Designing a minibinder against a bacterial DUF6362 domain-containing protein

The site on this bacterial DUF6362 domain-containing protein posed a mixed chemical problem: leucines and aromatic rings lay among arginines, lysines and glutamates. A binder had to cover the greasy patches without leaving the neighboring charges stranded.

The target sequence: MSNEKKLQPVESYVEERLRSAARTLRRLPDTKVQGYFSAWPAIIREPLEILQMEPEPMRVRPSMEDITEMEEVLFVWLKFLEPEERRLVWLRAERVRWKLICWRFGVGRTKAWEMYRTALARIGAKLH

The starting binder, 63 residues with two helices: QEKKKEEKALFIKLLRFYHQIKRLLEGDVDGDPSQDKEIDKEYNDLSKEYSEYFEEIKKLRKQ

Backbone model:
Amino acid sequence: MSNEKKLQPVESYVEERLRSAARTLRRLPDTKVQGYFSAWPAIIREPLEILQMEPEPMRVRPSMEDITEMEEVLFVWLKFLEPEERRLVWLRAERVRWKLICWRFGVGRTKAWEMYRTALARIGAKLH
Amino acid sequence: QEKKKEEKALFIKLLRFYHQIKRLLEGDVDGDPSQDKEIDKEYNDLSKEYSEYFEEIKKLRKQ
Repeated sequence: MSNEKKLQPVESYVEERLRSAARTLRRLPDTKVQGYFSAWPAIIREPLEILQMEPEPMRVRPSMEDITEMEEVLFVWLKFLEPEERRLVWLRAERVRWKLICWRFGVGRTKAWEMYRTALARIGAKLH
Repeated sequence: QEKKKEEKALFIKLLRFYHQIKRLLEGDVDGDPSQDKEIDKEYNDLSKEYSEYFEEIKKLRKQ
């Protein structure tokens, strides 16, 4: 991006909530970390072992408030968006570089930014 | 005893939901765009299933 991008206050709020949700999700125990224990069976391998899985060193267990806010993003806010918009905002919430996003979506930086800002604005319009 | 088993079972289901959603959202980065309809359907199905547990989740958190 050649210039600093500007967001309206509500759009910045939505962006921060999305980023916080992505951080919270990363802090939860990851079923894929089991390796070839892998395909988490349709049932959990053993409930007690999963609950006793140690977090990674830099991971602090999220609060219930963090989890509640994450759920609102995942199950309410993202439903306001079309599938392509949903993917875009989530990739940015995980801090994926704009260059990779432009390659993935087959659009230029200006178009990608416009899609992103429009998606944030759509969520923001629902937050009354 | 029985309450603790139910709470752990619900928590494990919630972890599964969160990571299935994460997988669906992240899997699009390098994936084939032609599968977008299937991914959207899976997202909608998971969101519906989450709504079914919503009241149980509220109870768990009030304890």

None of these binders was made or assayed, and all structures and binding effects are predictions. Each step mutated the parent, meaning the best binder up to that point.

1. Predicted binding improved greatly after mutating isoleucine 21 to methionine and phenylalanine 54 to arginine. Met21 kept the packing on target Leu74 and Phe75. Arg54, replacing a ring with no steady contact, formed a salt bridge to target Glu71, while binder Arg61 lost its own. The pose also shifted, so the credit could not be divided. This became the parent.

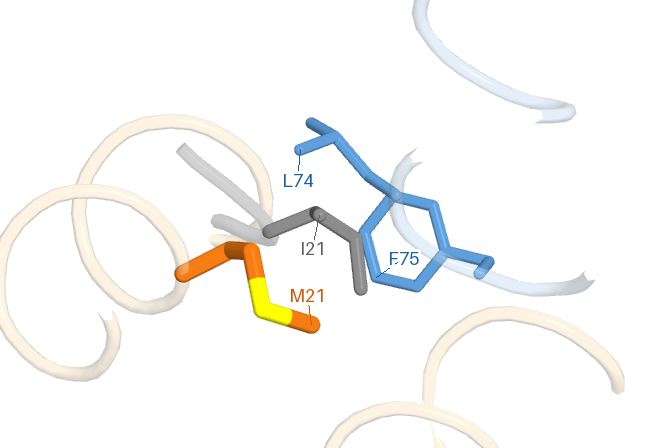
Isoleucine 21 to methionine beside target Leu74 and Phe75, with the old side chain gray, the new one orange and target residues blue. Each close-up shows one of several predicted models, with close polar atoms joined by dashes; the text goes by what most predictions agree on, which may be fewer bonds.

2. The variant with isoleucine 12 to asparagine and tyrosine 50 to methionine was a weaker predicted binder than the parent. Polar Asn12 gave up the packing on target Phe37. Met50 still reached target Phe75 but lost the hydrogen bond to Glu71. Either loss could have mattered.

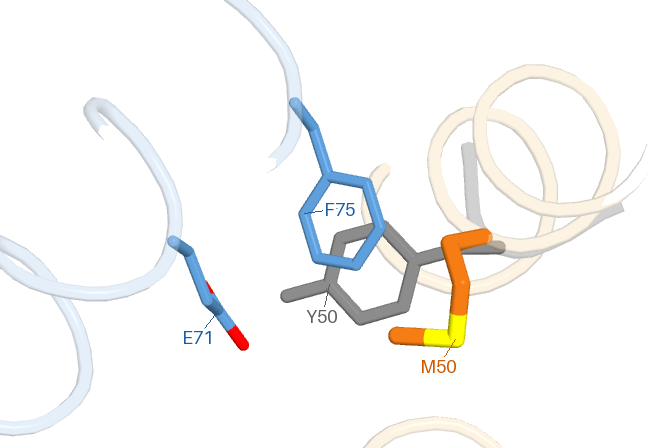
Tyrosine 50 to methionine, with target Glu71 and Phe75.

3. Following lysine 22 to phenylalanine and glutamate 26 to lysine, the target was expected to be bound far worse. Phe22 lay against target Leu25 as the lysine had, and Lys26 removed a like-charge pairing with target Glu94 without gaining a partner. The pose moved, however, costing contacts with target Phe37 and Thr31.

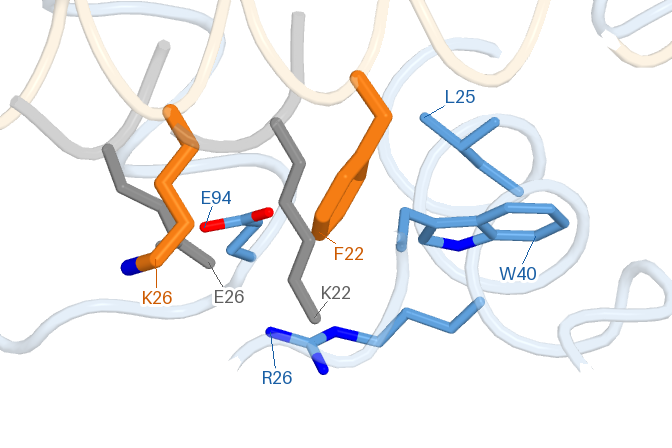
Lysine 22 to phenylalanine and glutamate 26 to lysine, with target Leu25, Arg26, Trp40 and Glu94.

4. Owing to valine 29 to methionine, the modelled complex strengthened. Valine had packed only on target Leu91. Methionine also reached Trp90 and Glu94, and its backbone hydrogen-bonded to target Arg104. The longer, flexible side chain probably filled this patch better, and binder Glu26 no longer sat near target Glu94. The mutation was carried forward.

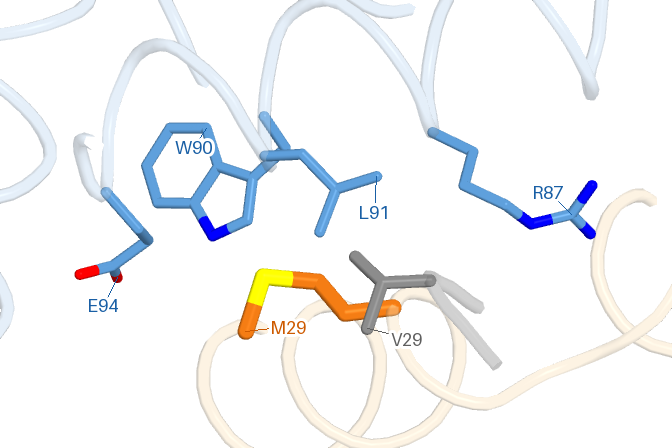
Valine 29 to methionine, with target Arg87, Trp90, Leu91 and Glu94.

5. Computed binding deteriorated after tyrosine 18 to serine and tyrosine 50 to lysine. Tyr18 had covered target Leu28, Ile67, Met70, Glu71 and Phe75 and hydrogen-bonded to Glu71, whereas serine only grazed the area. Lys50 made a salt bridge to target Glu71, apparently too little compensation.

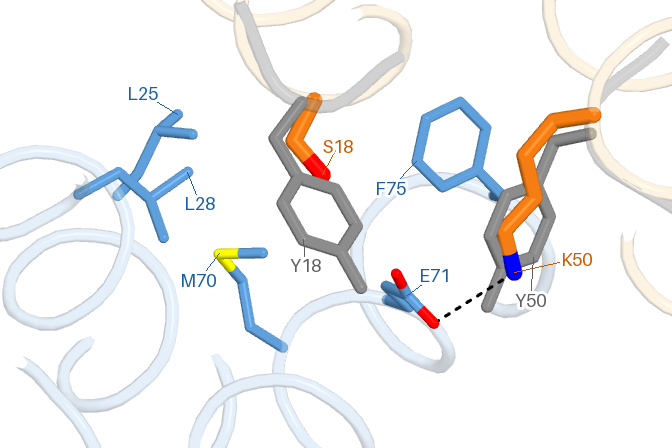
Tyrosine 18 to serine and tyrosine 50 to lysine near target Leu28, Met70, Glu71 and Phe75, with the old binder laid onto the new pose.

6. The variant with phenylalanine 17 to alanine and leucine 25 to glutamate was a much weaker predicted binder, and could not be placed reliably on the target. Phe17 had hardly met target Phe75, but binder Leu25 had rested on target Leu78 and Trp90. A charge in that greasy spot was the likelier culprit.

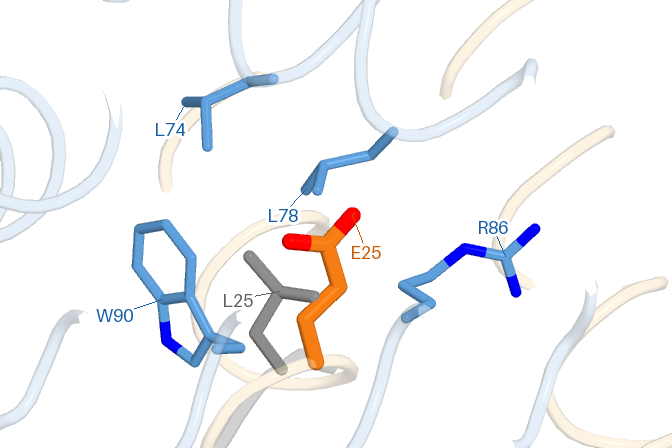
Leucine 25 to glutamate, laid onto the parent's pose near target Leu74, Leu78, Arg86 and Trp90.

7. Following tyrosine 18 to leucine and leucine 46 to tyrosine, the target was predicted to be bound far worse. Leu18 retained target Leu28, Met70 and Phe75 but lost Ile67 and Glu71, suggesting that hydrophobicity alone was insufficient. Position 46 stayed marginal, and binder Met29 slipped off target Trp90 and Glu94.

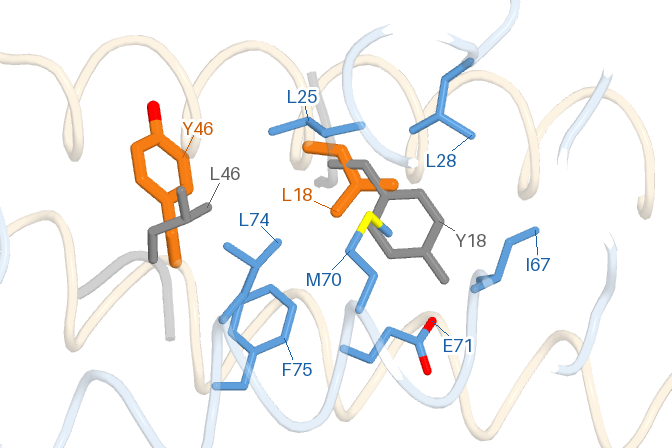
Tyrosine 18 to leucine and leucine 46 to tyrosine, with target Leu28, Ile67, Met70, Glu71 and Phe75.

8. With leucine 15 to proline and leucine 25 to phenylalanine, the modelled complex weakened sharply. Phe25 touched more of the target, adding Leu25 and Leu74, but Pro15 abandoned target Leu28, Pro29 and Thr31, and the pose shifted. Proline may have distorted the first helix, or the ring may have been too bulky.

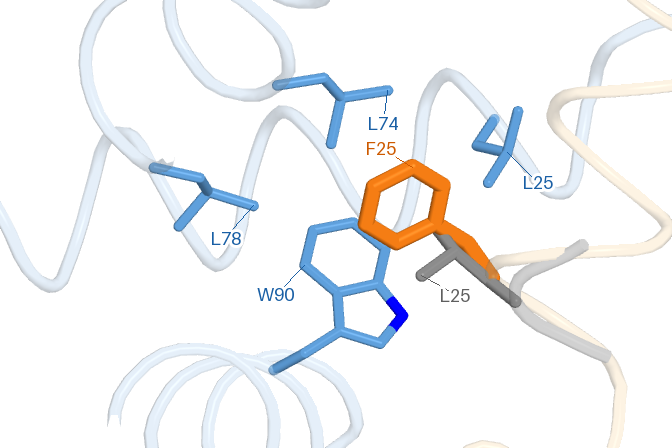
Leucine 25 to phenylalanine among target Leu25, Leu74, Leu78 and Trp90, with the old binder laid onto the new pose.

9. Predicted binding remained comparable after aspartate 28 to glutamine and tyrosine 43 to phenylalanine. Gln28 traded a salt bridge with target Arg87 for a hydrogen bond to the Pro83 backbone. Phe43 lost the hydroxyl's backbone hydrogen bonds but still packed on target Leu78, Lys79 and Arg86. New binder loop contacts with target Arg87 may have offset the losses. The parent stayed.

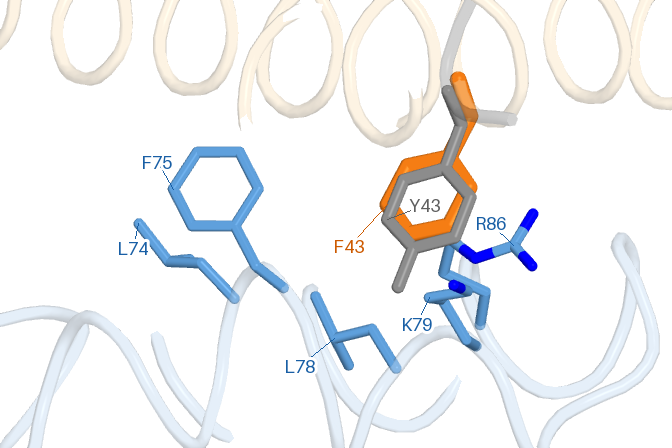
Tyrosine 43 to phenylalanine, with target Leu74, Leu78, Lys79 and Arg86.

10. The histidine 19 to asparagine variant was an equivalent binder in the model, and was not adopted. Both side chains hydrogen-bonded to the backbone of target Pro29, so a donor seemed to matter more than a ring.

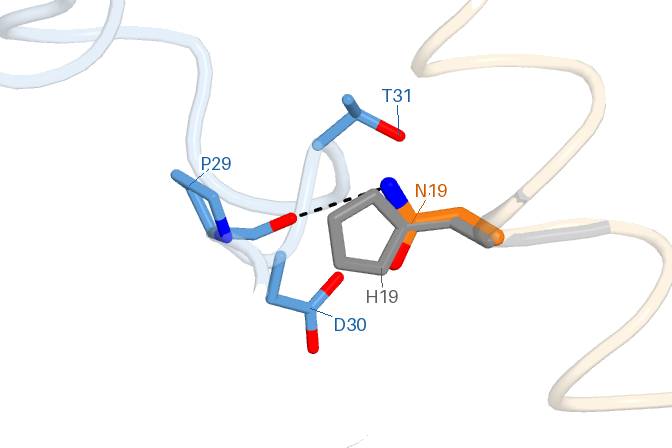
Histidine 19 to asparagine near target Pro29, Asp30 and Thr31, with the old binder laid onto the new pose.

11. Following tyrosine 50 to histidine, the target was expected to be bound as well as by the parent, which was retained. Histidine, another polar ring, reproduced both the hydrogen bond to target Glu71 and the packing on Glu71 and Phe75.

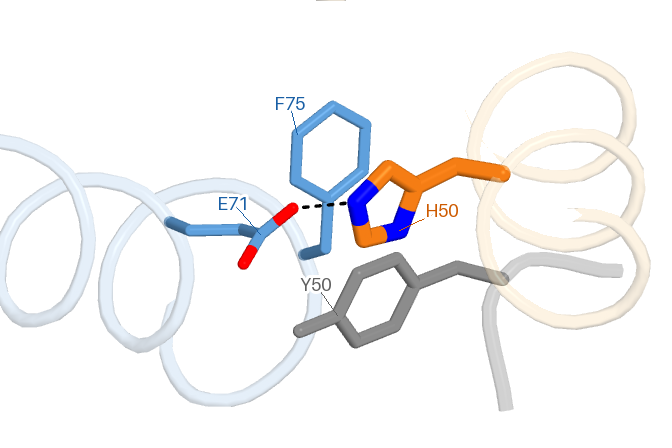
Tyrosine 50 to histidine, with target Glu71 and Phe75.

12. Owing to methionine 29 to valine and tyrosine 43 to phenylalanine, the computed complex weakened greatly. Val29 fell short of target Trp90 and Glu94, undoing step 4. Phe43 again lost its hydrogen bonds to the target backbone, which may have deepened the drop.

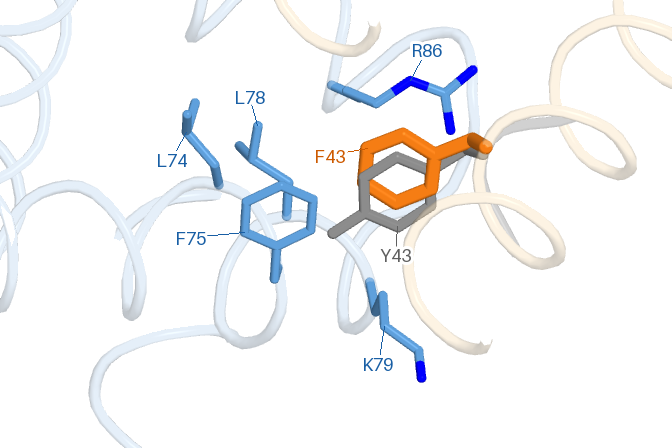
Tyrosine 43 to phenylalanine, with target Leu74, Phe75, Leu78, Lys79 and Arg86.

13. Predicted binding deteriorated severely after glycine 31 to serine and tyrosine 50 to asparagine, and no trustworthy pose emerged. Asparagine removed the ring that had lain on target Glu71 and Phe75. Gly31 had only brushed target Arg87, though its flexibility may have served the binder's loop.

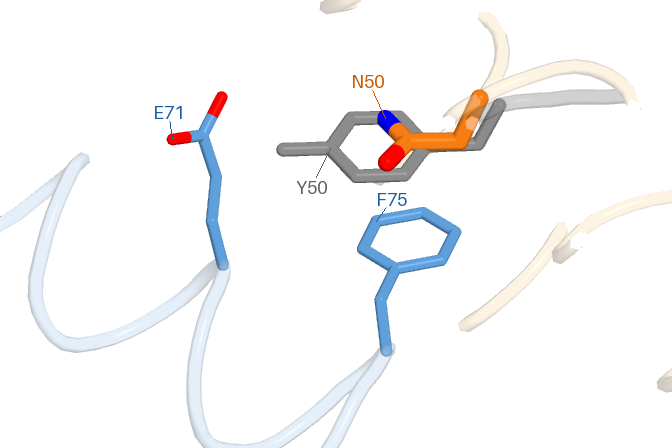
Tyrosine 50 to asparagine, laid onto the parent's pose beside target Glu71 and Phe75.

14. The variant with methionine 29 to asparagine and tyrosine 43 to leucine was a far weaker predicted binder. Short, polar Asn29 kept target Leu91 and Arg104 but missed Trp90 and Glu94, again suggesting that reach mattered. Leu43 touched only target Arg86, and the pose changed.

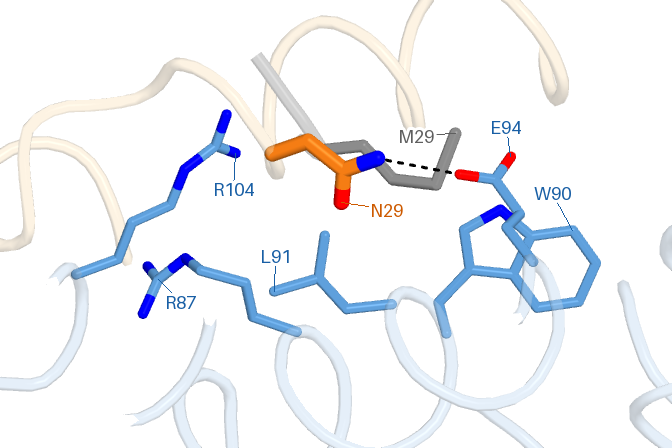
Methionine 29 to asparagine, with target Trp90, Leu91, Glu94 and Arg104.

15. Following leucine 15 to alanine and arginine 54 to lysine, the target was expected to be bound worse. Lys54 preserved the salt bridge to target Glu71. Ala15 was too short for target Leu28, Pro29 and Thr31, making that lost packing the more plausible cause.

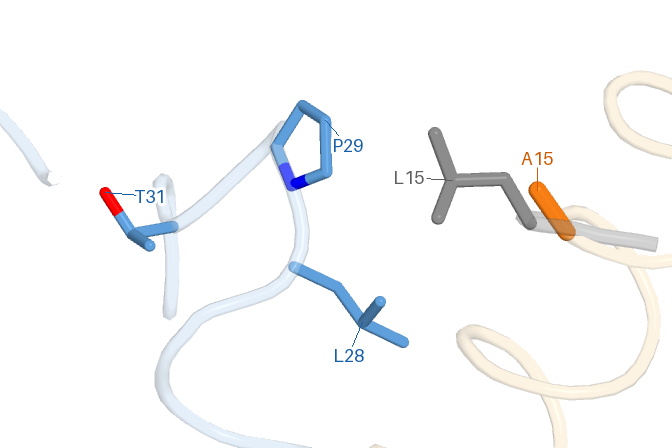
Leucine 15 to alanine, with target Leu28, Pro29 and Thr31.

16. With tyrosine 18 to phenylalanine and glycine 31 to aspartate, the modelled complex weakened markedly. Phe18 kept the packing but had no hydroxyl for target Glu71. Asp31 gained a backbone hydrogen bond to target Arg104, while binder Asp28 lost its salt bridge to target Arg87 and binder Met29 left target Trp90. Either mutation could have been responsible.

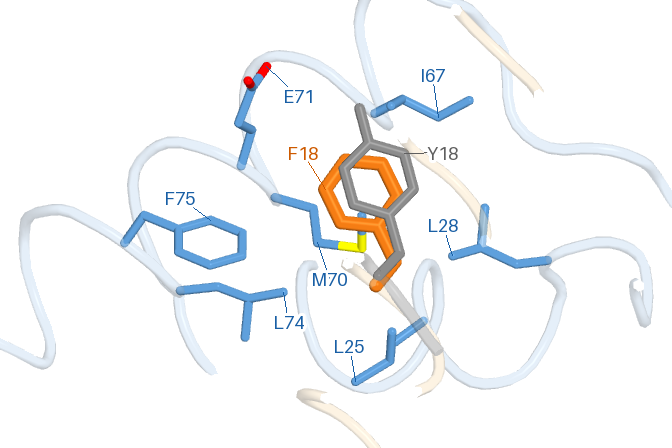
Tyrosine 18 to phenylalanine, with target Leu28, Ile67, Met70, Glu71 and Phe75.

17. Predicted binding improved after phenylalanine 17 to valine and proline 33 to glycine. Val17 settled against target Phe75, which the larger ring had only skimmed, and binder His19 gained packing on target Leu25, Leu28 and Asp30. Position 33 had no steady contact either way, so any effect there was presumably indirect. Both mutations were carried forward.

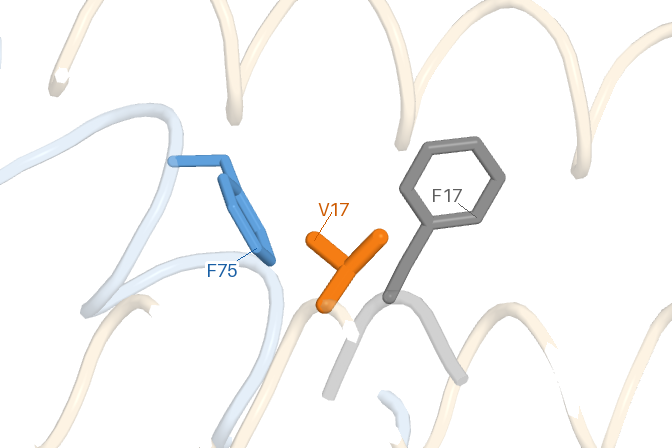
Phenylalanine 17 to valine, with target Phe75.

18. The variant with aspartate 40 to threonine and tyrosine 43 to valine was a stronger predicted binder, and both mutations were kept. Thr40 hydrogen-bonded to target Arg86 in place of a salt bridge, and Val43 gave up nearly all the tyrosine's contacts. Those local changes did not explain the gain. The shifted pose may have: binder Asp28 now paired with target Arg86, and binder Met21 regained target Leu74.

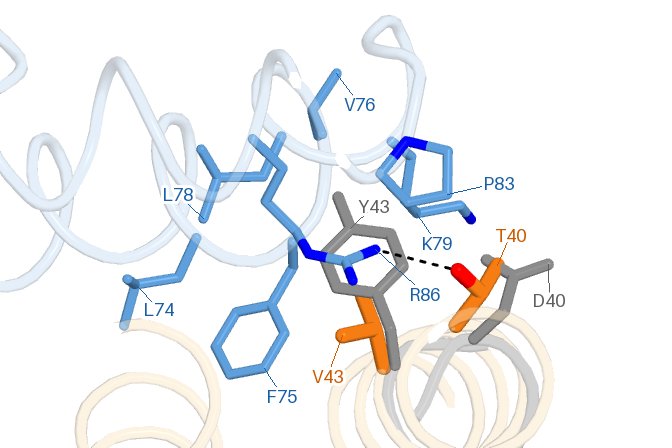
Tyrosine 43 to valine and aspartate 40 to threonine, with target Leu74, Leu78, Lys79, Pro83 and Arg86.

The step 18 design was the best overall, with a confidently modelled interface and far better predicted binding than the start: QEKKKEEKALFIKLLRVYHQMKRLLEGDMDGDGSQDKEITKEVNDLSKEYSEYREEIKKLRKQ

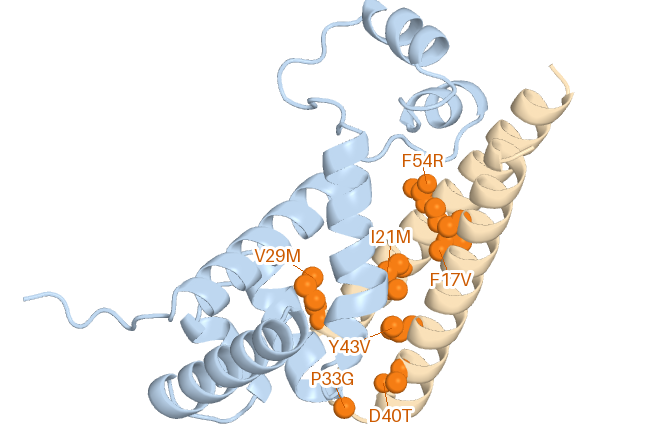
The final complex, with the target pale blue, the binder pale orange and side chains that differ from the start as orange spheres.

The predictions favored a hydrophobic face on the binder's first helix: Leu15 on target Leu28 and Pro29, Val17 and Met21 on target Phe75, Leu25 on target Leu78 and Trp90, and a long methionine at 29 spanning target Trp90, Leu91 and Glu94. Around target Glu71 they favored tyrosine at 18, tyrosine or histidine at 50, and a positive charge at 54. Binder position 19 accepted either hydrogen-bond donor tried, acidic Asp28, Asp30 and Asp36 faced the target's arginines, and 43 could be small when paired with Thr40.

The predictions argued against shortening 15 or 29, replacing Tyr18 or Gly31, putting proline at 15, or placing a charge at 25. Most of those warnings came from paired mutations, so they were less certain than the preference for methionine over valine at 29, which was isolated.